The starting design was a helical minibinder of 94 residues, set against 8-oxo-dGTP diphosphatase from Nocardiopsis.

Target sequence: MQDGDGNGWVSLPDGSRRWGLYGAAGLLLYADDMSGTGHVLLQHRAEWTHMGGLWGIPGGARNRDETPLEAAVREFREEVTGDLSEYTVLGVHEHDLSVWRYDTFLVRMPELVPFHPGNSESLEVRWVSLDEAGGLPLLPAFRSAWPQLLAGLGAPSETSGA

Starting binder sequence: MRERMERLLRLIVDAFEEILRRAAESNPEYRRLFDQVDFEELRRLAGNFPEFQRIMERIFKENPELFKSNRELKSFQRNFKGNFADFEEEERRQ

In silico complex, binder last:
């Protein structure tokens, strides 16, 4: 029994659909190279997938009993091979449509840890400099969020109250 | 456009064959399905999207637990349905 499994489509009022009965979440990993140049880890989607050939981040549907961060980390580990043991959450970008939401966690890594595709859904997983990232053929929703994500990576730290 | 769709459908068949072959290596129910599917015929049907669609939907309908129980096959079905829904939406707008 997969009770609480978030796999499924949610219909929005405009008739479009979003994947994730309880919303979805993903990780945007950030690290500086040895020269201090910032990079993010992006996933190049296999051409056969839905919206294939575009770039985005690892992520997927949240299960009912997970926090968004737990879902983002689980999905990352399912989709990407590599060492995700030392990371710091810098913040979160919340795309909240009321009936559905997507949370993108901004995560700092200590270095450009080598990551590779964990399954056939990705052609590659690659550290891309911030200057190059915006020029890639990004998934539409990720492209729309990119200016806010980039601003979040440049901020020293959030000081918002709880 | 027709040329792109035919290429995409062949890539979809390639992915289906590889994913199902891996599942079949460790589970006789997936092996039975793998042996039943004529992947070369599916590739030939890339030029006949309605027939391709009917065959794939029949496979999904006849084997719901196999596509539910294996993560890669579940993901394959999701991606297939996403692509398919987009095609139907575009046709409705025309």
């Amino acid at each position: 029994m997969q009770d609480g499994d978030g796999n499924g489509w949610v219909s929005l009022p405009d008739g479009s659909r979003r994947w994730g009965l309880y919303g979805a979440a993903g990780l945007l990993l950030y690290a500086d190279d040895m020269s201090g140049t910032g990079h993010v880890l992006l996933q190049h989607r296999a051409e056969w997938t839905h919206m294939g050939g575009l770039w985005g981040i690892p992520g997927g549907a949240r299960n009912r009993d997970e926090t968004p961060l737990e879902a983002a980390v689980r999905e990352f580990r399912e989709e990407v091979t590599g060492d995700l043991s030392e990371y710091t959450v810098l913040g979160v970008h919340e795309h909240d449509l009321s009936v559905w939401r997507y949370d993108t966690f901004l995560v700092r890594m200590p270095e450009l840890v080598p990551f590779h595709p964990g399954n056939s859904e990705s052609l590659e997983v690659r550290w891309v400099s911030l200057d190059e990232a915006g020029g890639l053929p990004l998934l539409p929703a990720f492209r729309s969020a990119w200016p806010q994500l980039l601003a979040g990576l440049g901020a020293p730290s959030e000081t918002s109250g709880a | 456009m027709r040329e792109r769709m035919e290429r995409l459908l062949r890539l979809i068949v390639d992915a289906f064959e590889e994913i199902l072959r891996r599942a079949a290596e460790s589970n006789p129910e997936y092996r039975r399905l793998f042996d039943q599917v004529d992947f070369e015929e599916l590739r030939r049907l890339a030029g006949n999207f309605p027939e391709f669609q009917r065959i794939m939907e029949r496979i999904f309908k006849e084997n719901p637990e196999l596509f539910k129980s294996n993560r890669e096959l579940k993901s394959f079905q999701r991606n297939f349905k996403g692509n398919f829904a987009d095609f139907e939406e575009e046709e409705r707008r025309q």

The binder sat mainly on helices 1 and 6. Its L8, A15, I19 and F76 gathered around W48 in a target loop, while its N79, G82, N83 and D86 hydrogen-bonded to that loop at W48 or H50. Binder R7 formed a salt bridge with target E47, binder R78 lay against target W19, and binder S75 hydrogen-bonded to target E121.

Every structure and effect described here was computed from a model of the interface, and none was measured. Each round was compared with the reference, meaning the best design up to that point, and all replacements were in the binder.

Round 1 tried E72N, and predicted affinity stayed about the same. On helix 6, the glutamate had only grazed target N119 and S120, and the asparagine grazed N119 alone. The charge seemed to matter little here, and the starting design remained the reference.

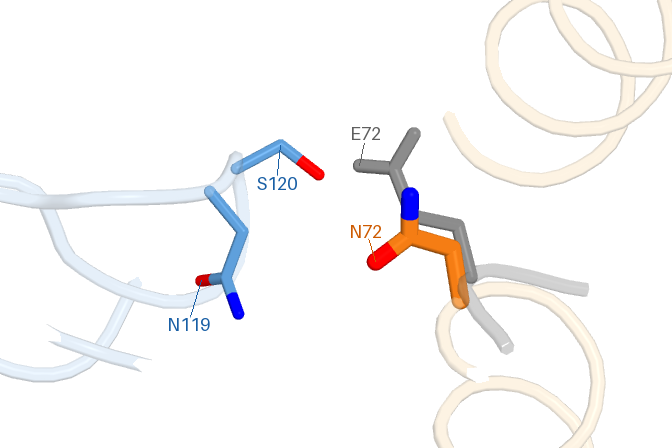
E72N is shown near target N119 and S120, with the old side chain in gray, the new one in orange and target residues in blue. Each close-up shows one of several predicted models, with close polar atoms joined by dashes; the text counts only contacts that most of the models share.

Round 2 introduced G82M+F87M, which was predicted to boost binding. G82 had made a backbone hydrogen bond to target H50, whereas M82 nestled against target W9, W19 and H50. Binder A85 also gained contact with target W9. Position 87 had no lasting target contact before or after, so the likelier explanation was a flexible, nonpolar side chain at 82 covering aromatic rings, though neither replacement was tested alone. Both entered the reference.

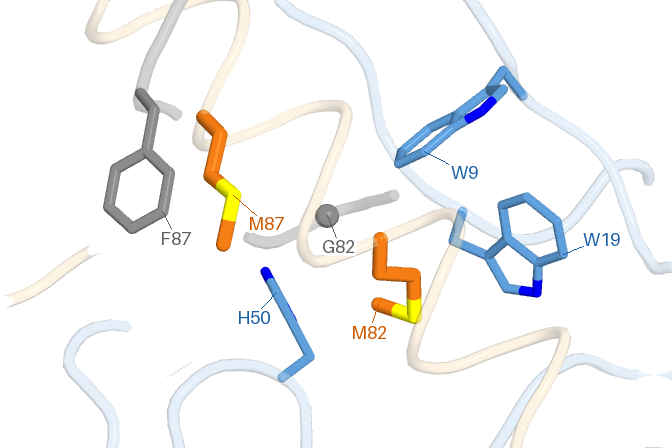
G82M+F87M is shown with target W9, W19 and H50.

In round 3, P64L left computed binding essentially unchanged. Neither proline nor leucine at this helix 5 position engaged the target. Elsewhere, binder R22 gained a hydrogen bond to target S120 and binder R71 a salt bridge to target E75, without evident benefit. The replacement was not kept.

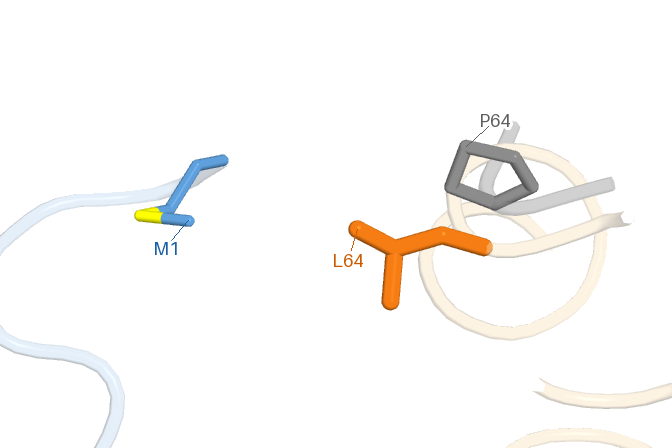
P64L is shown with target M1.

Round 4 tested R22V, and the calculation had no clear preference. The arginine on helix 1 had only brushed target S120, and the shorter valine made no lasting contact. So marginal a contact appeared dispensable, and the reference stood.

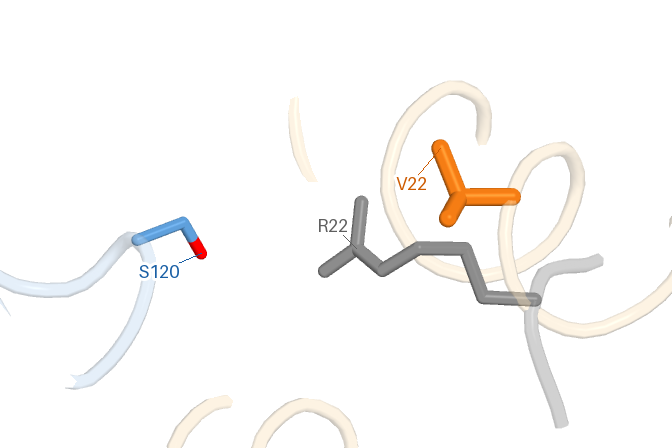
R22V is shown with target S120.

With M82E in round 5, predicted affinity fell. Glutamate still lay against target W9 and H50 but no longer against W19, and binder A85 lost its contact with target W9. A carboxylate is costly to withdraw from water, and it probably suited this aromatic patch less well than methionine did. M82 stayed.

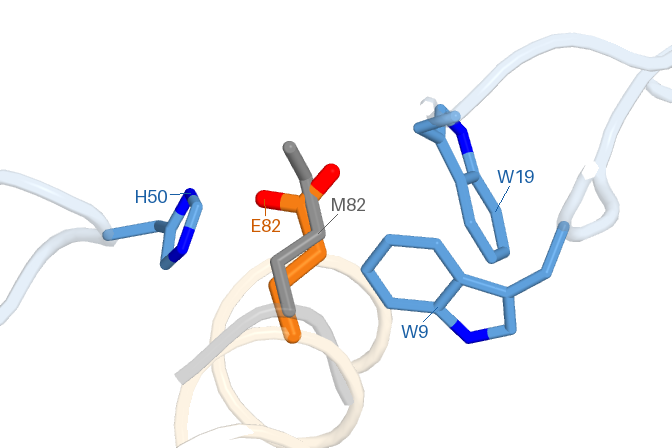
M82E is shown with target W9, W19 and H50.

Round 6 combined L11R+M82E, and computed binding went down. At position 11 on helix 1, arginine skimmed target E47 and W48 much as leucine had. E82 again lacked the contact with target W19, and the salt bridge from binder R7 to target E47 disappeared. Since M82E had been disfavored alone, it could account for the result without any harm from L11R. Neither was kept.

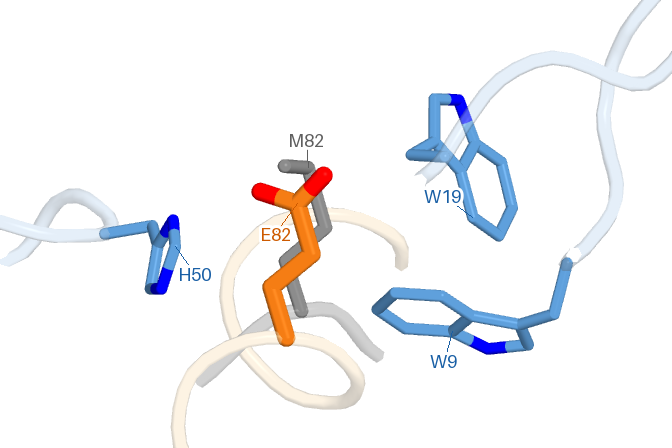
M82E, one replacement of the pair, is shown with target W9, W19 and H50.

Round 7 brought P64F+F76W+A85W, and predicted affinity held roughly level. Position 64 stayed out of the interface, W76 rested on target W48 as phenylalanine had, and W85 met target R17 where alanine had met W9. Binder N83 gained contacts with target T49 and H50, but binder L8 lost target W48 and binder E72 lost a hydrogen bond to target S120. The gains and losses may have cancelled, and the larger aromatics were set aside.

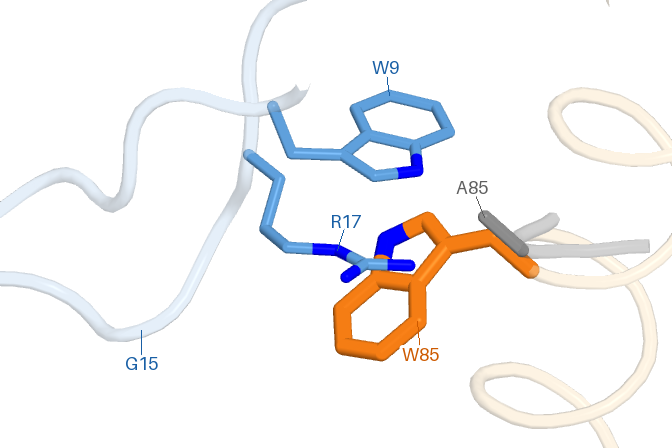
A85W is shown with target W9, G15 and R17.

In round 8, K81L was favored by the calculation. The lysine on helix 6 had made only glancing contact with target W9, while leucine settled against target W19. A branched, nonpolar side chain suits a tryptophan ring, and it probably extended the hydrophobic patch beside binder M82. L81 joined the reference despite the loss of the salt bridge between binder R7 and target E47.

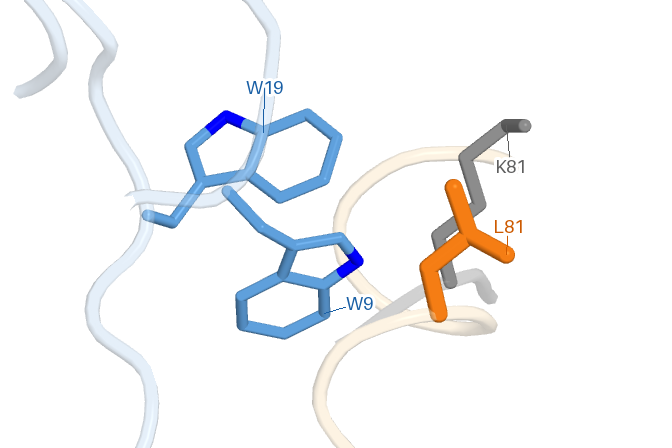
K81L is shown with target W9 and W19.

Round 9 tried R71P, with no appreciable change in computed binding. Proline leaned on target E78 as arginine had. Binder K74 lost its salt bridge to target D5 and came near the like charge of target R74, apparently at little cost. Proline may have been tolerated because it lay early in helix 6, but it was not carried forward.

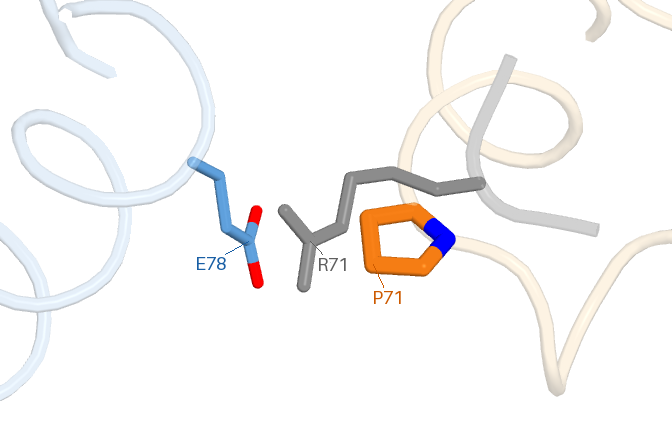
R71P is shown with target E78.

N83H, in round 10, was predicted to leave binding about where it was. Asparagine had hydrogen-bonded to the backbone of target W48. Histidine kept that bond, added backbone bonds to target T49 and H50, and lay against both residues, while binder L81 gained target W9. The richer contacts did not explain the flat outcome, and N83 was retained.

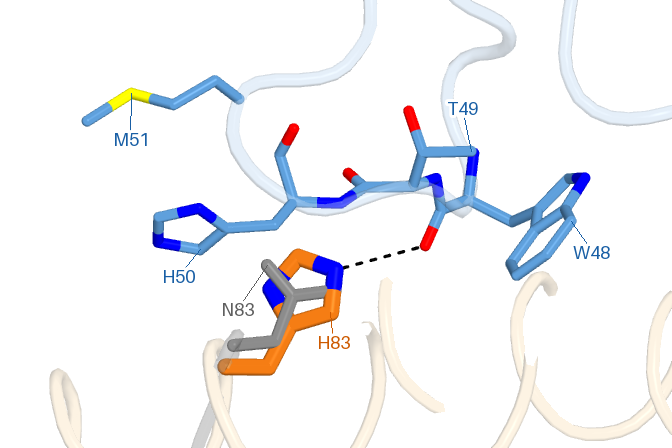
N83H is shown with target W48, T49, H50 and M51.

Round 11 tested D86N, and predicted affinity fell sharply. Both side chains hydrogen-bonded from helix 6 to target H50, and binder R7 even regained its salt bridge to target E47, so the contacts alone gave no explanation. Asparagine is close to aspartate in size but neutral, which suggested that the negative charge mattered, perhaps by strengthening the bond to the histidine. The reference kept D86.

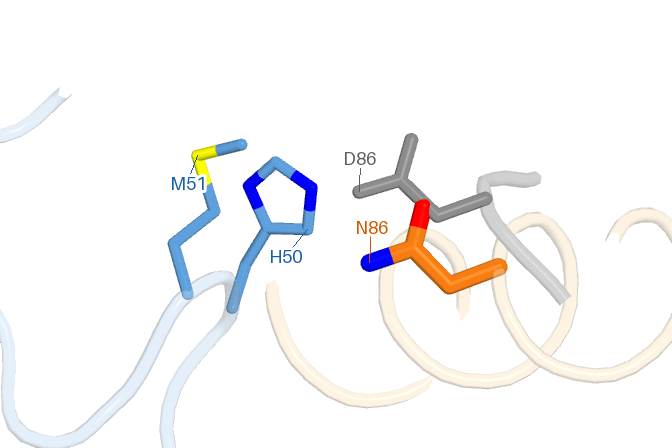
D86N is shown with target H50 and M51.

In round 12, K68R+E88V+E89L was predicted to diminish binding. On helix 5, R68 lightly brushed target M1, Q2 and D5, where lysine had made no lasting contact. Valine at 88 removed a salt bridge to target R17, and position 89 stayed clear of the target either way. The lost charge pair was a plausible cause, though it was not isolated. All three were dropped.

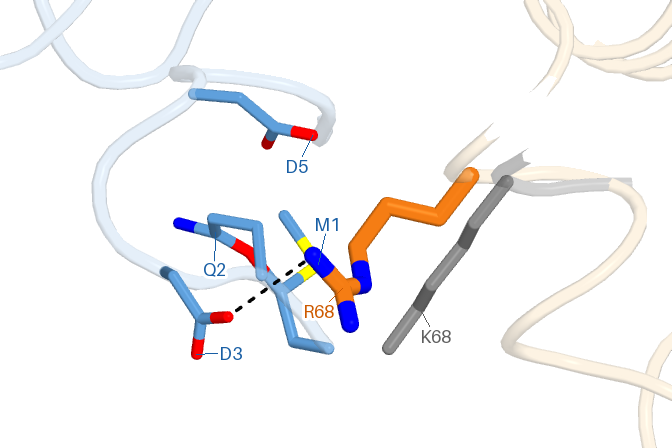
K68R is shown with target M1, Q2, D3 and D5.

Round 13 introduced R78M+D86A+E89H, and computed binding went down steeply. M78 preserved the contact with target W19 but lost arginine's salt bridge to target E121. A86 gave up the hydrogen bond to target H50 and scarcely reached it, while position 89 remained out of contact. Binder L11 gained contact with target E47, evidently too little to compensate. The result fitted a need for aspartate at 86, but the other replacements could have shared the blame. The reference was unchanged.

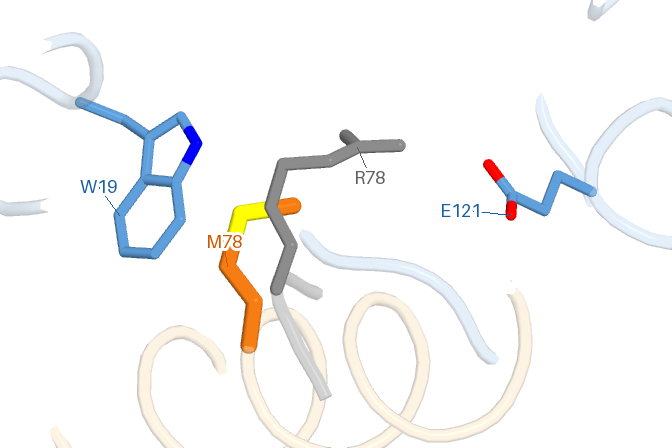
R78M is shown with target W19 and E121.

With K68R+S75A+N79H in round 14, predicted affinity rose. R68 rested against target M1, a contact lysine had lacked. A75 traded serine's hydrogen bond to target E121 for simple packing. H79 kept asparagine's contacts with target W48 and T49 and its bond to the H50 backbone, and it also touched and hydrogen-bonded to target E121. Histidine may thus have bridged two target loops, with alanine leaving it room, but the credit could not be divided. All three passed into the reference.

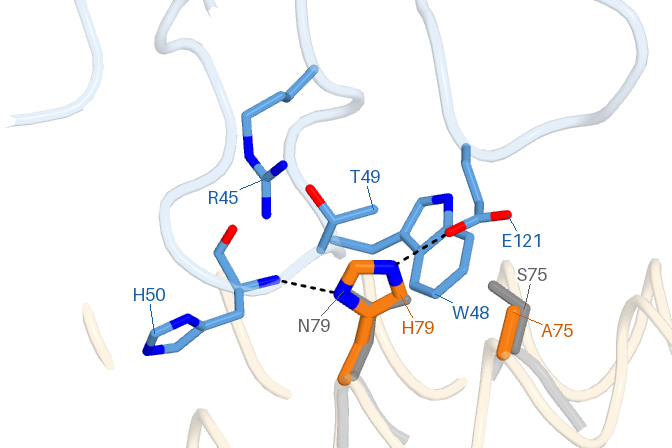
S75A+N79H is shown with target R45, W48, T49, H50 and E121.

Round 15 tried L8Y+L11P+E72G, which the calculation disfavored. Y8 lost the contact leucine had made with target W48, although P11 sat more closely against target E47 and W48 and binder I12 also reached W48. In this reference, E72 had touched target N119 and hydrogen-bonded to S120, and glycine did neither. Those losses may have contributed, as may the tendency of proline and glycine to destabilize helices. None of the three was kept.

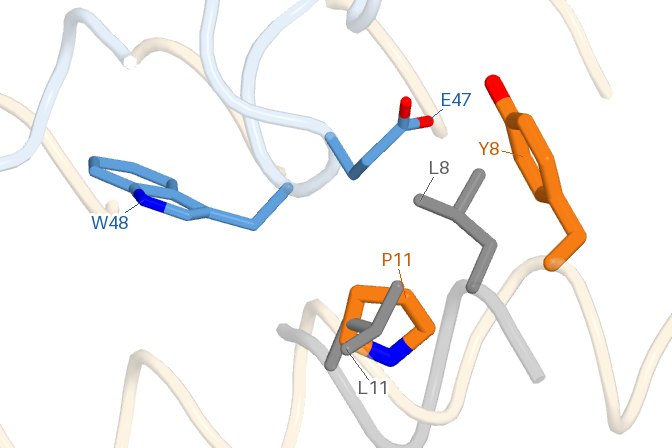
L8Y+L11P is shown with target E47 and W48.

The best design overall was the reference from round 14, carrying K68R+S75A+N79H+K81L+G82M+F87M. Its predicted binding was far better than that of the starting design, and its interface was modelled with confidence.

Final binder sequence: MRERMERLLRLIVDAFEEILRRAAESNPEYRRLFDQVDFEELRRLAGNFPEFQRIMERIFKENPELFRSNRELKAFQRHFLMNFADMEEEERRQ

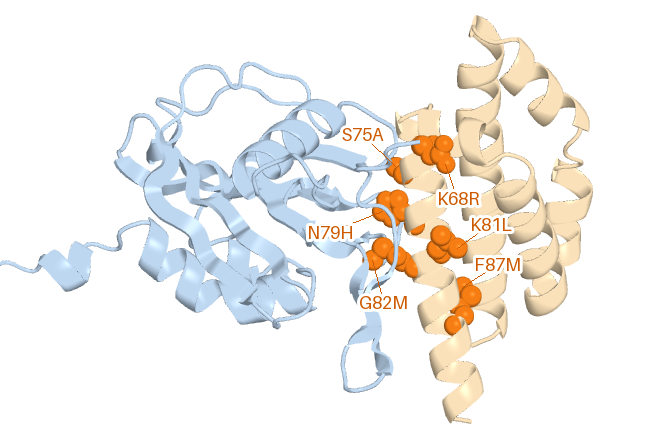
The whole final complex is shown with the target in pale blue, the binder in pale orange and side chains that differ from the start as orange spheres.

Taken together, the predictions favored a binder that covered the target's tryptophans with nonpolar side chains. Binder L8, A15, I19 and F76 surrounded target W48, while L81, M82 and A85 covered the strand residues W9 and W19. Leucine was preferred to lysine at 81 and methionine to glutamate at 82, which argued against charge at either position.

Along the target's loops, the predictions favored specific polar partners, most clearly aspartate at binder 86 facing target H50, where even asparagine was a poor substitute. Histidine at 79, linking the H50 loop to target E121, was favored in company with A75 and R68. Binder E72, R78 and E88 supplied partners for target S120, E121 and R17 respectively, and they seemed worth preserving, though their loss was disfavored only in combinations and E72N had been tolerated earlier.

Replacements at binder 22, 64, 71 and 83 offered no predicted gain, nor did the set of larger aromatics. The changes to avoid, by the calculation, were neutralizing D86, putting charge against target W9 and W19 and, less certainly, removing the salt bridges of R78 and E88 or placing helix-breaking residues at binder 11 and 72.